The target is a Uma2 family endonuclease from the PVC group, or possibly one domain of it: MPSLLDKEPVRRAALKVTVDQYHAMGAAGVISERTELLRGVIVEKMGKSPLHSCACQIIHDLMLAIIPTGLQLRRGQPITLEDSEPEPDLALVEGGPADFLHRHPSSALLVVEVAVSSEDLDREKAAIYASGGIPEYWLVLPAERRVEVHLAPQNGAYTTVRPLGEAEALQPAALPGTSIPVRSILPP

The starting binder is a minibinder of 63 residues: SEDKQEEKLVKMLKIILKSEGIDMSDESLKKEIRKVKEENGFKDFDNFMEILAALIAEIRERR

Computed backbone of the complex, before any changes:
């Protein structure tokens, strides 16, 4: 008798969890709080290194000081998309906390992911955010001391990707007239 | 515990199968879980998501 392991590639391709099913599992208490849903696959989140946590805190504090009334900066909270519910390190979202009392936001003006050692994982997330129509996505690489700015989502991909080094500056579209030196969002 | 992990699999299976119009009892699902674990040599629930995927594939194939 063939074992189930011999069918694994077909089995994995056949099992997709919808966002509604994912929410039902969460409500039933059967999935870990340390998960996210990525294109129908429940993925366990990796532990946060000190470098990752430090970079996230620096970015959060800097951006919180400059965002205008009417925007909020969410940290590690879900965004509900069509086939995914990622939990980005930071998300700039319109409105206040009470606007999301009963459901998570379905969009963001800017998403930030901090990746310490595994860029390939966050490149799949770029496609997910682009498919969700997120207009701006930052992949922050603190060990490499650079940021990739992803813009102009179209057909499930960002059509503009700008690598920025320490001497360059971020200009978030959602915060017109601001200029944030890349070095200022990286740990010393 | 093993019993708590089995109950989680039962709940997850019910959620997925309900959306496909398949209604199976808790006892039937537990039997399927145990069968898949035994047939594949899974000794515990360390392969939780793989067990779930395998079970759904087997149940779908019987339909």
């Amino acid at each position: 008798m063939p074992s189930l392991l011999d069918k694994e590639p077909v089995r994995r391709a056949a099992l997709k969890v919808t966002v509604d099913q994912y929410h039902a599992m969460g409500a039933a208490g059967v999935i870990s709080e340390r998960t996210e849903l990525l294109r129908g696959v429940i993925v366990e989140k990796m532990g946060k290194s000190p470098l990752h946590s430090c970079a996230c805190q620096i970015i959060h504090d800097l951006m919180l000081a400059i965002i205008p009334t009417g925007l909020q900066l969410r940290r590690g909270q879900p965004i509900t998309l069509e086939d995914s519910e990622p939990e980005p390190d930071l998300a700039l979202v319109e409105g206040g906390p009470a606007d999301f009392l009963h459901r998570h936001p379905s969009s963001a003006l800017l998403v930030v992911e901090v990746a310490v050692s595994s860029e390939d994982l966050d490149r799949e997330k770029a496609a997910i955010y682009a498919s969700g129509g997120i207009p701006e996505y930052w992949l922050v690489l603190p060990a490499e001391r650079r940021v990739e700015v992803h813009l102009a989502p179209q057909n499930g991909a960002y059509t503009t990707v700008r690598p920025l080094g320490e001497a360059e500056a971020l200009q978030p579209a959602a915060l017109p007239g601001t200029s944030i030196p890349v070095r200022s969002i990286l740990p010393p | 515990s093993e019993d708590k992990q089995e109950e989680k699999l039962v709940k997850m299976l019910k959620i997925i199968l309900k959306s496909e119009g398949i209604d199976m009892s808790d006892e039937s699902l537990k039997k399927e879980i145990r069968k898949v674990k035994e047939e594949n040599g899974f000794k515990d629930f360390d392969n939780f998501m793989e067990i779930l995927a395998a079970l759904i594939a087997e149940i779908r194939e019987r339909r």

The site is largely hydrophobic, and the binder meets it with helices 1 and 3. From helix 1, K8 and K11 lie against V30 in a target loop, M12 touches target V30 and M25, and I15 and I16 rest on the target helix bearing Q21, A24 and M25. Binder S19 hydrogen-bonds to target Q21. From helix 3, L52, A53 and I56 gather around L15 in another target loop, M49 meets I42 on a target strand, and E50 pairs with target R12 while sitting near the like-charged E8.

All structures and binding outcomes here are computational predictions, and none has been measured. Each mutant is built on and compared with the best design so far, called the reference.

The first mutant, V36I+E58A, is predicted to bind about as well as the starting design. Position 36 in helix 2 gains a methyl group and position 58 in helix 3 loses a charge, but neither holds a steady contact with the target before or after. The starting design remains the reference.

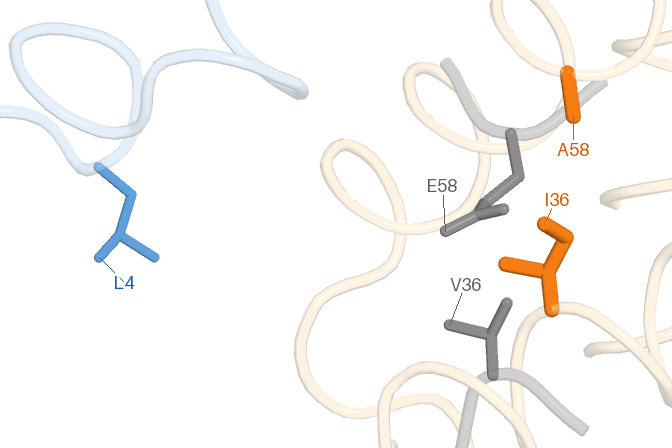
V36I+E58A near target L4, with old side chains in gray, new ones in orange and target residues in blue. Each close-up shows one of several predicted models, with close polar atoms joined by dashes; the description keeps to bonds found in a majority of the models.

L52A, in helix 3, is predicted to bind more tightly and becomes the reference. The leucine lay against target L15, which the alanine only grazes. Binder I16 now reaches L15, while E50 loses its salt bridge to target R12. Trimming the side chain may give L15 room to settle between the two binder helices.

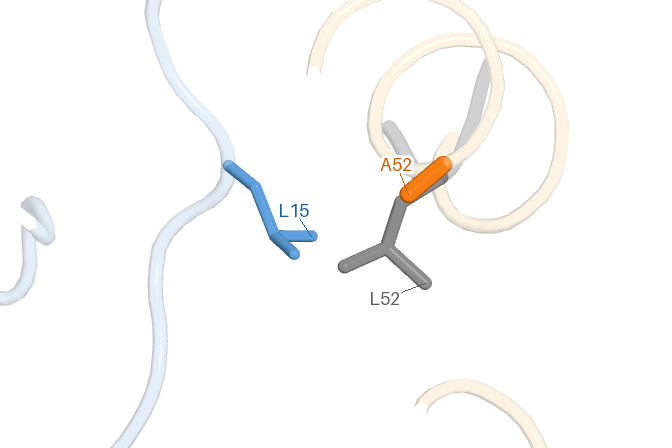
L52A beside target L15.

Next door, A53M is predicted to diminish binding. Methionine keeps the alanine's contact with target L15 and extends to R11 and R12, and binder R60 gains a hydrogen bond to the backbone of target A14. However, binder I16 loses L15. The longer side chain probably disturbs the close fit around this loop, and the edit is dropped.

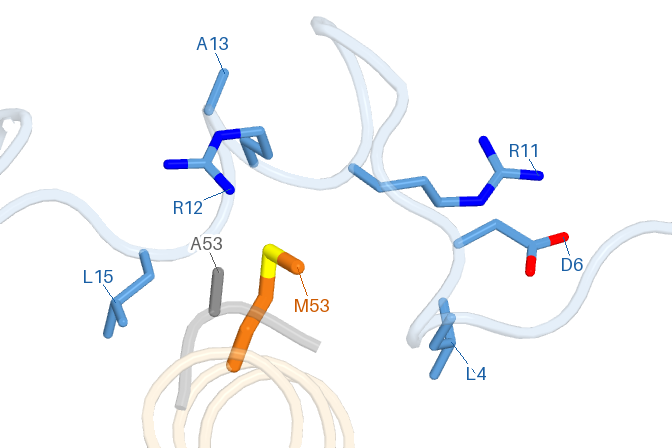
A53M with target L4, D6, R11, R12, A13 and L15.

K8E leaves predicted binding essentially unchanged. In the reference this helix 1 lysine only brushes target G29 and V30; the glutamate brushes V30 alone, and the pose shifts. Charge seems to matter little at such a glancing contact, and K8 stays.

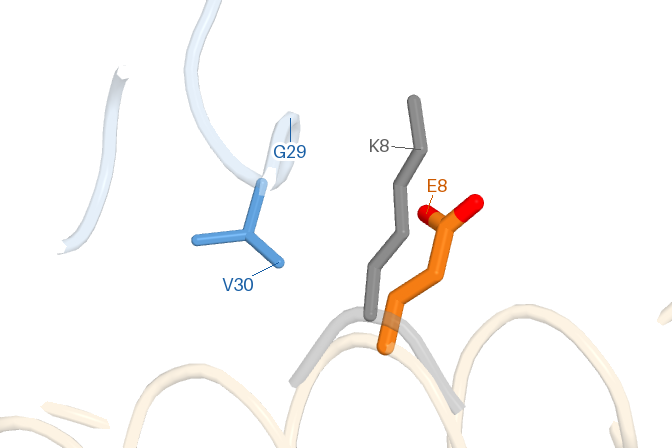
K8E near target G29 and V30.

The I16T mutant is predicted to bind more weakly. Isoleucine here on helix 1 lies against target L15, V17 and M25, whereas threonine makes only light contact with L15, Q21 and M25. The binder shifts, bringing its M49 onto target I42 and its A53 onto target A14. A smaller, polar side chain is likely a poor match for this hydrophobic patch, so I16 is retained.

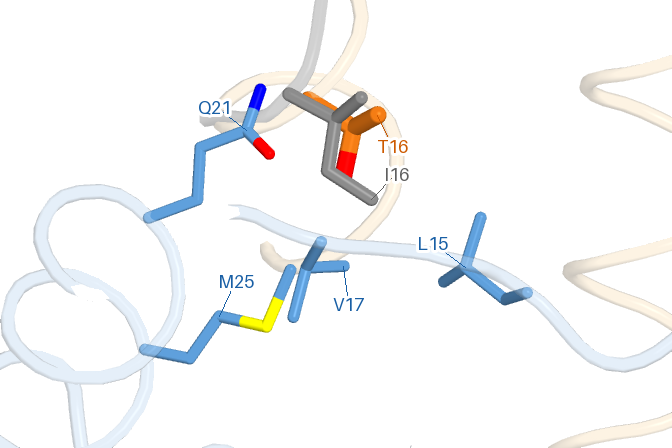
I16T with target L15, V17, Q21 and M25.

With M12R, predicted binding is weaker. The helix 1 methionine rested on target M25; arginine keeps that contact, adds V30 and hydrogen-bonds to the V30 backbone. But the pose moves: binder M49 picks up target V17 and V41, while I16 loses target V17 and both A53 and I56 lose target L15. The hydrogen bond apparently cannot repay the disrupted packing, and the methionine stays.

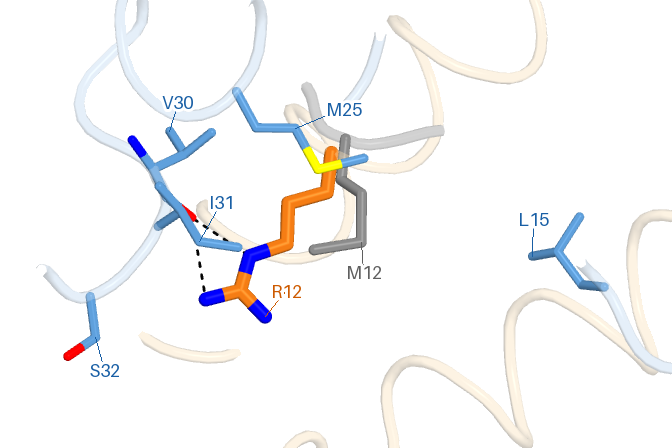
M12R with target L15, M25, V30, I31 and S32.

I16A+R60Q is predicted to diminish binding sharply. The edits remove the isoleucine that covered target L15, V17 and M25 and the helix 3 arginine that hydrogen-bonded to the backbone of target K16. No reliable pose emerges, so there are no new contacts to read. The threonine result makes the loss of I16 a plausible cause, but the two edits cannot be separated, and neither is kept.

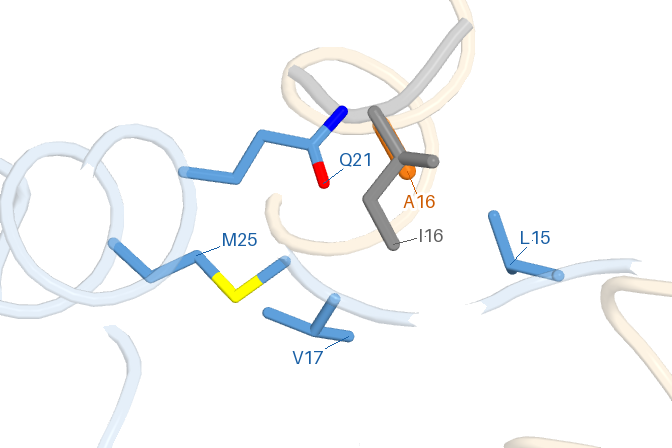
I16A with target L15, V17, Q21 and M25.

For K11I+A54F the prediction is tighter binding, and both edits enter the reference. Isoleucine at 11 sits on target V30 as the lysine did, now with a wholly nonpolar side chain. On helix 3, A54 touched target R11, whereas the phenylalanine reaches target L4 and V10. The pose shifts, and binder F42 also meets L4. Either edit could help by burying hydrophobic surface, and their shares are unknown.

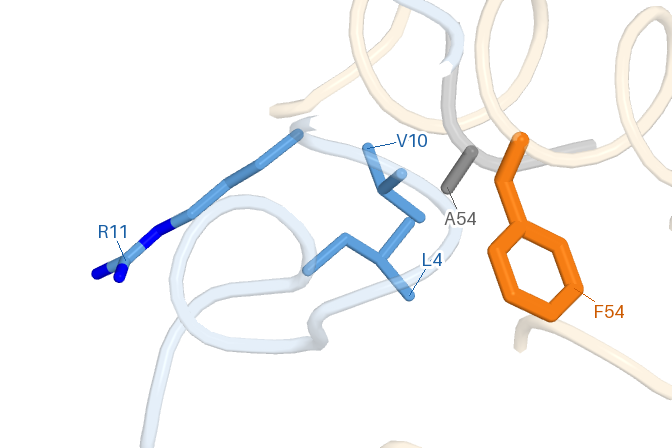
A54F with target L4, V10 and R11.

I11V makes no appreciable difference to predicted binding. Valine, also branched and nonpolar, maintains the contact with target V30, suggesting that isoleucine's extra carbon adds little. The reference keeps I11.

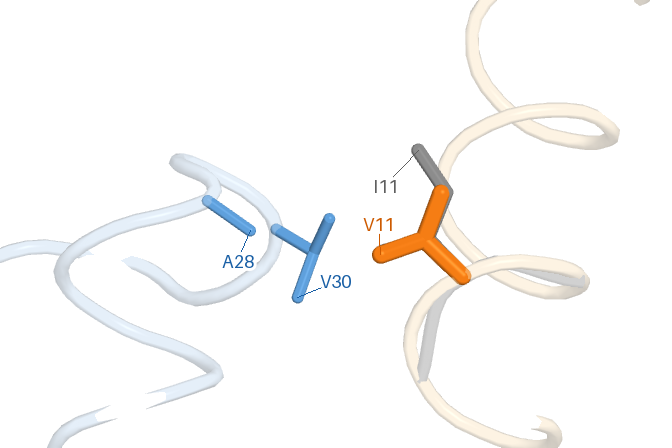
I11V beside target A28 and V30.

A53L is predicted to bind far more weakly and is discarded. Leucine contacts target L15 just as alanine does, so the contacts alone do not explain the drop. Taken with A53M, it suggests that helix 3 passes too close to the target loop here to accept a large side chain.

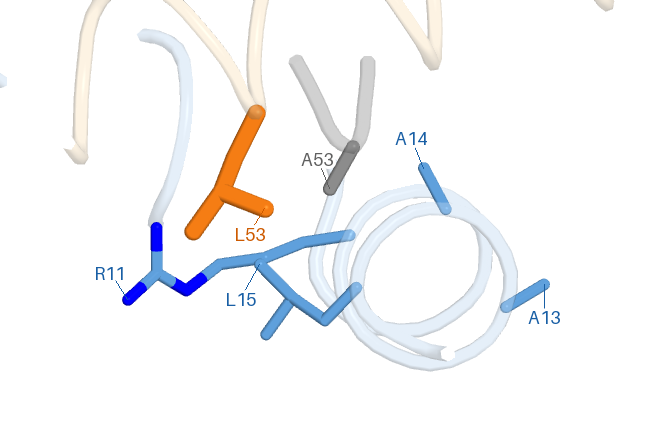
A53L with target R11, A13, A14 and L15.

A large loss of binding is predicted for I11F. The ring keeps the isoleucine's contact with target V30 and adds A28. Binder K8 gains a hydrogen bond to the backbone of target G29 and R60 meets target A14, but I15 comes away from target A24. Since valine and isoleucine both fit, the ring may simply be too bulky for helix 1 to sit snugly. I11 stays.

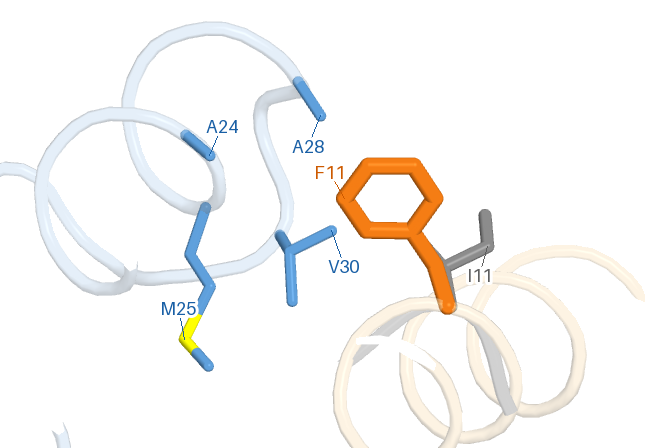
I11F with target A24, M25, A28 and V30.

Predicted binding holds level with A57S. Neither residue at this helix 3 position touches the target steadily, so the hydroxyl finds no lasting partner there. Binder F54 loses target L4 without evident cost, hinting that this particular contact is dispensable. The edit is not carried forward.

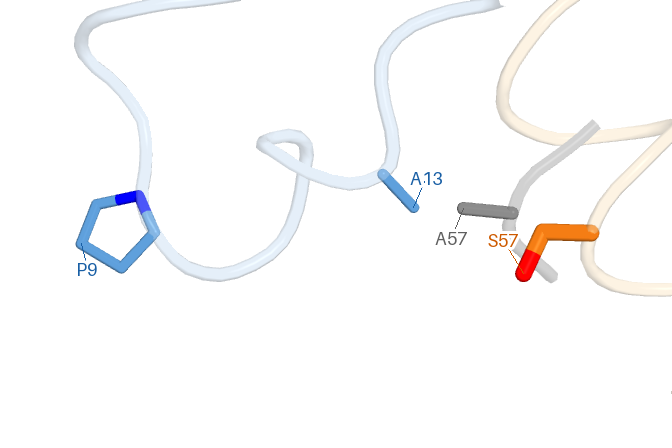
A57S near target P9 and A13.

S19D, on helix 1, is predicted to boost binding and joins the reference. Serine and aspartate both hydrogen-bond to target Q21, so the partner is unchanged. A charged carboxylate may be a stronger or better-placed acceptor for the glutamine's amide than a hydroxyl is.

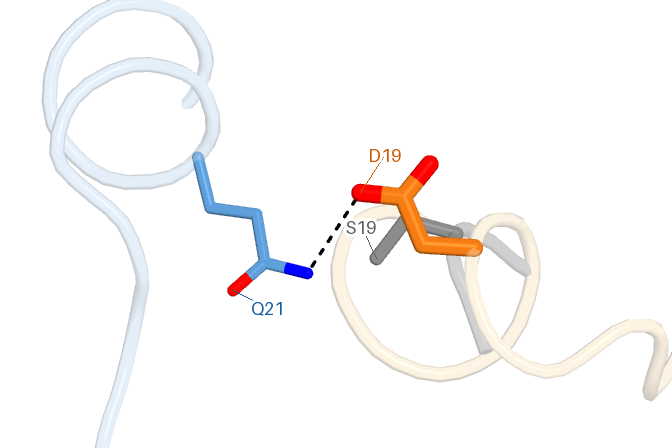
S19D beside target Q21.

The I56V mutant is predicted to bind much as the reference does. Both side chains reach from helix 3 to target L15, and the shorter one seems sufficient for that contact. With nothing gained, I56 is retained.

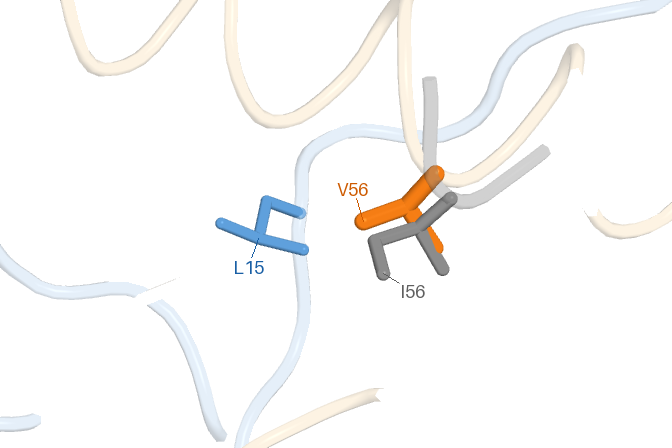
I56V beside target L15.

K37V is predicted to bind more tightly and becomes the reference. Position 37 lies in a binder loop, and neither lysine nor valine has a steady contact with the target. Elsewhere, binder F45 on helix 3 gains target T35 and E44, while binder F42 leaves target L4. The effect is presumably indirect, perhaps through a change in the loop that repositions the start of helix 3.

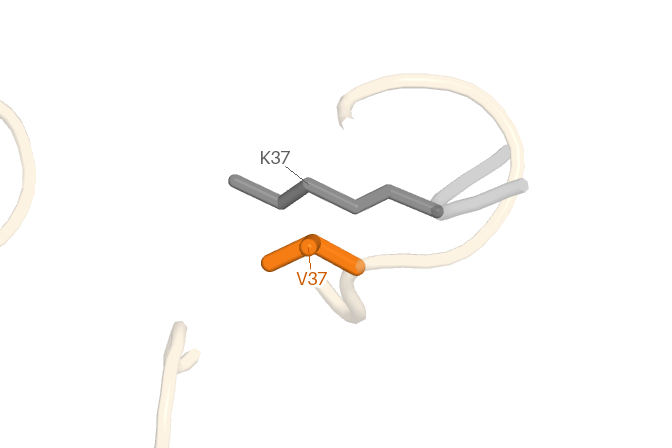
K37V, with no target residue close enough to be drawn.

M49R is predicted to diminish binding greatly. Methionine on helix 3 spans target L15 and I42, whereas arginine only skims those two, T35 and E44. The pose shifts, binder I16 loses target L15, and F45 loses target T35 and E44. A charged group is probably hard to accommodate between two aliphatic side chains, even with a glutamate nearby. M49 stays.

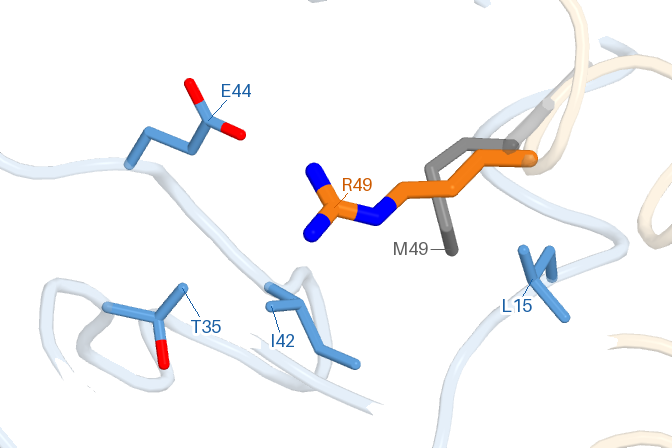
M49R with target L15, T35, I42 and E44, the old binder laid onto the new pose.

F45Y is predicted to bind more weakly and is not kept. Phenylalanine lies across target strand residues T35, I42 and E44, but tyrosine holds no steady contact with the target. Binder F42 regains target L4 and F54 meets target K7, evidently without making up the loss. There may be no room for the added hydroxyl where the ring sat.

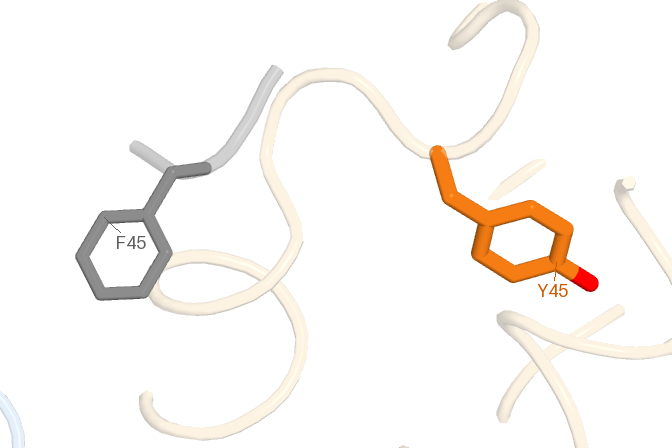
F45Y, with the old binder laid onto the new pose and no target residue close enough to be drawn.

Predicted binding also falls with F45W, so phenylalanine remains. Tryptophan gives up the contacts with target T35, I42 and E44, and the pose shifts. Both replacements are larger than phenylalanine and carry a polar group, so size, polarity or both could keep them off the strands.

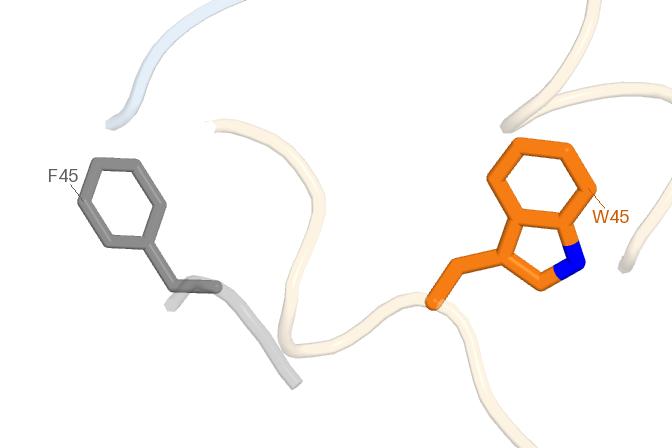
F45W, with the old binder laid onto the new pose and no target residue close enough to be drawn.

The best design overall carries K11I+S19D+K37V+L52A+A54F. It has a confidently modelled interface and is predicted to bind far more tightly than the starting design. In this model, binder V36 touches target L4, and E50 and F54 rest on target L5.

Its sequence is: SEDKQEEKLVIMLKIILKDEGIDMSDESLKKEIRKVVEENGFKDFDNFMEIAAFLIAEIRERR

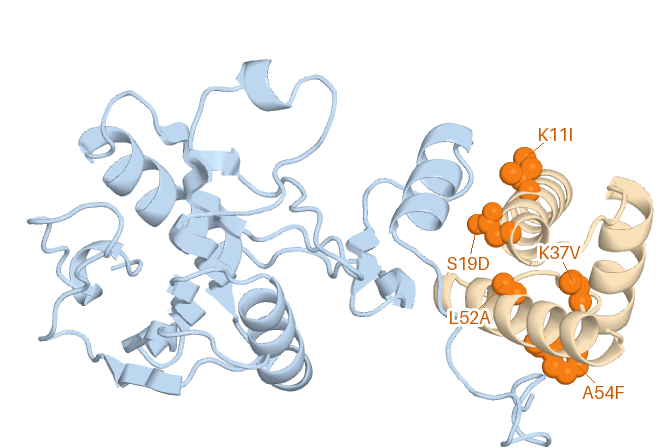
The whole final complex, with the target in pale blue, the binder in pale orange and side chains that differ from the start as orange spheres.

For this target, the predictions favor closely fitted nonpolar side chains over sheer bulk. On helix 1, that means methionine at 12 against target M25 and V30, isoleucine at 16 across target L15, V17 and M25, and isoleucine or valine at 11 on target V30. Binder I15 covers target Q21, A24 and M25, though it was never varied. At 19, aspartate is preferred to serine as the partner for target Q21.

On helix 3, the predictions favor alanine at 52 and 53 and isoleucine or valine at 56 around target L15, methionine at 49 between target L15 and I42, and phenylalanine at 45 on the target strands. Phenylalanine at 54 is supported only together with K11I, and valine at 37 appears to help from outside the interface. The changes to avoid are arginine at 12 or 49, a smaller or polar residue at 16, a large side chain at 53, phenylalanine at 11, and tyrosine or tryptophan at 45. Several of these add contacts of their own yet are predicted to weaken binding, so a new contact is best judged by whether the surrounding packing survives it.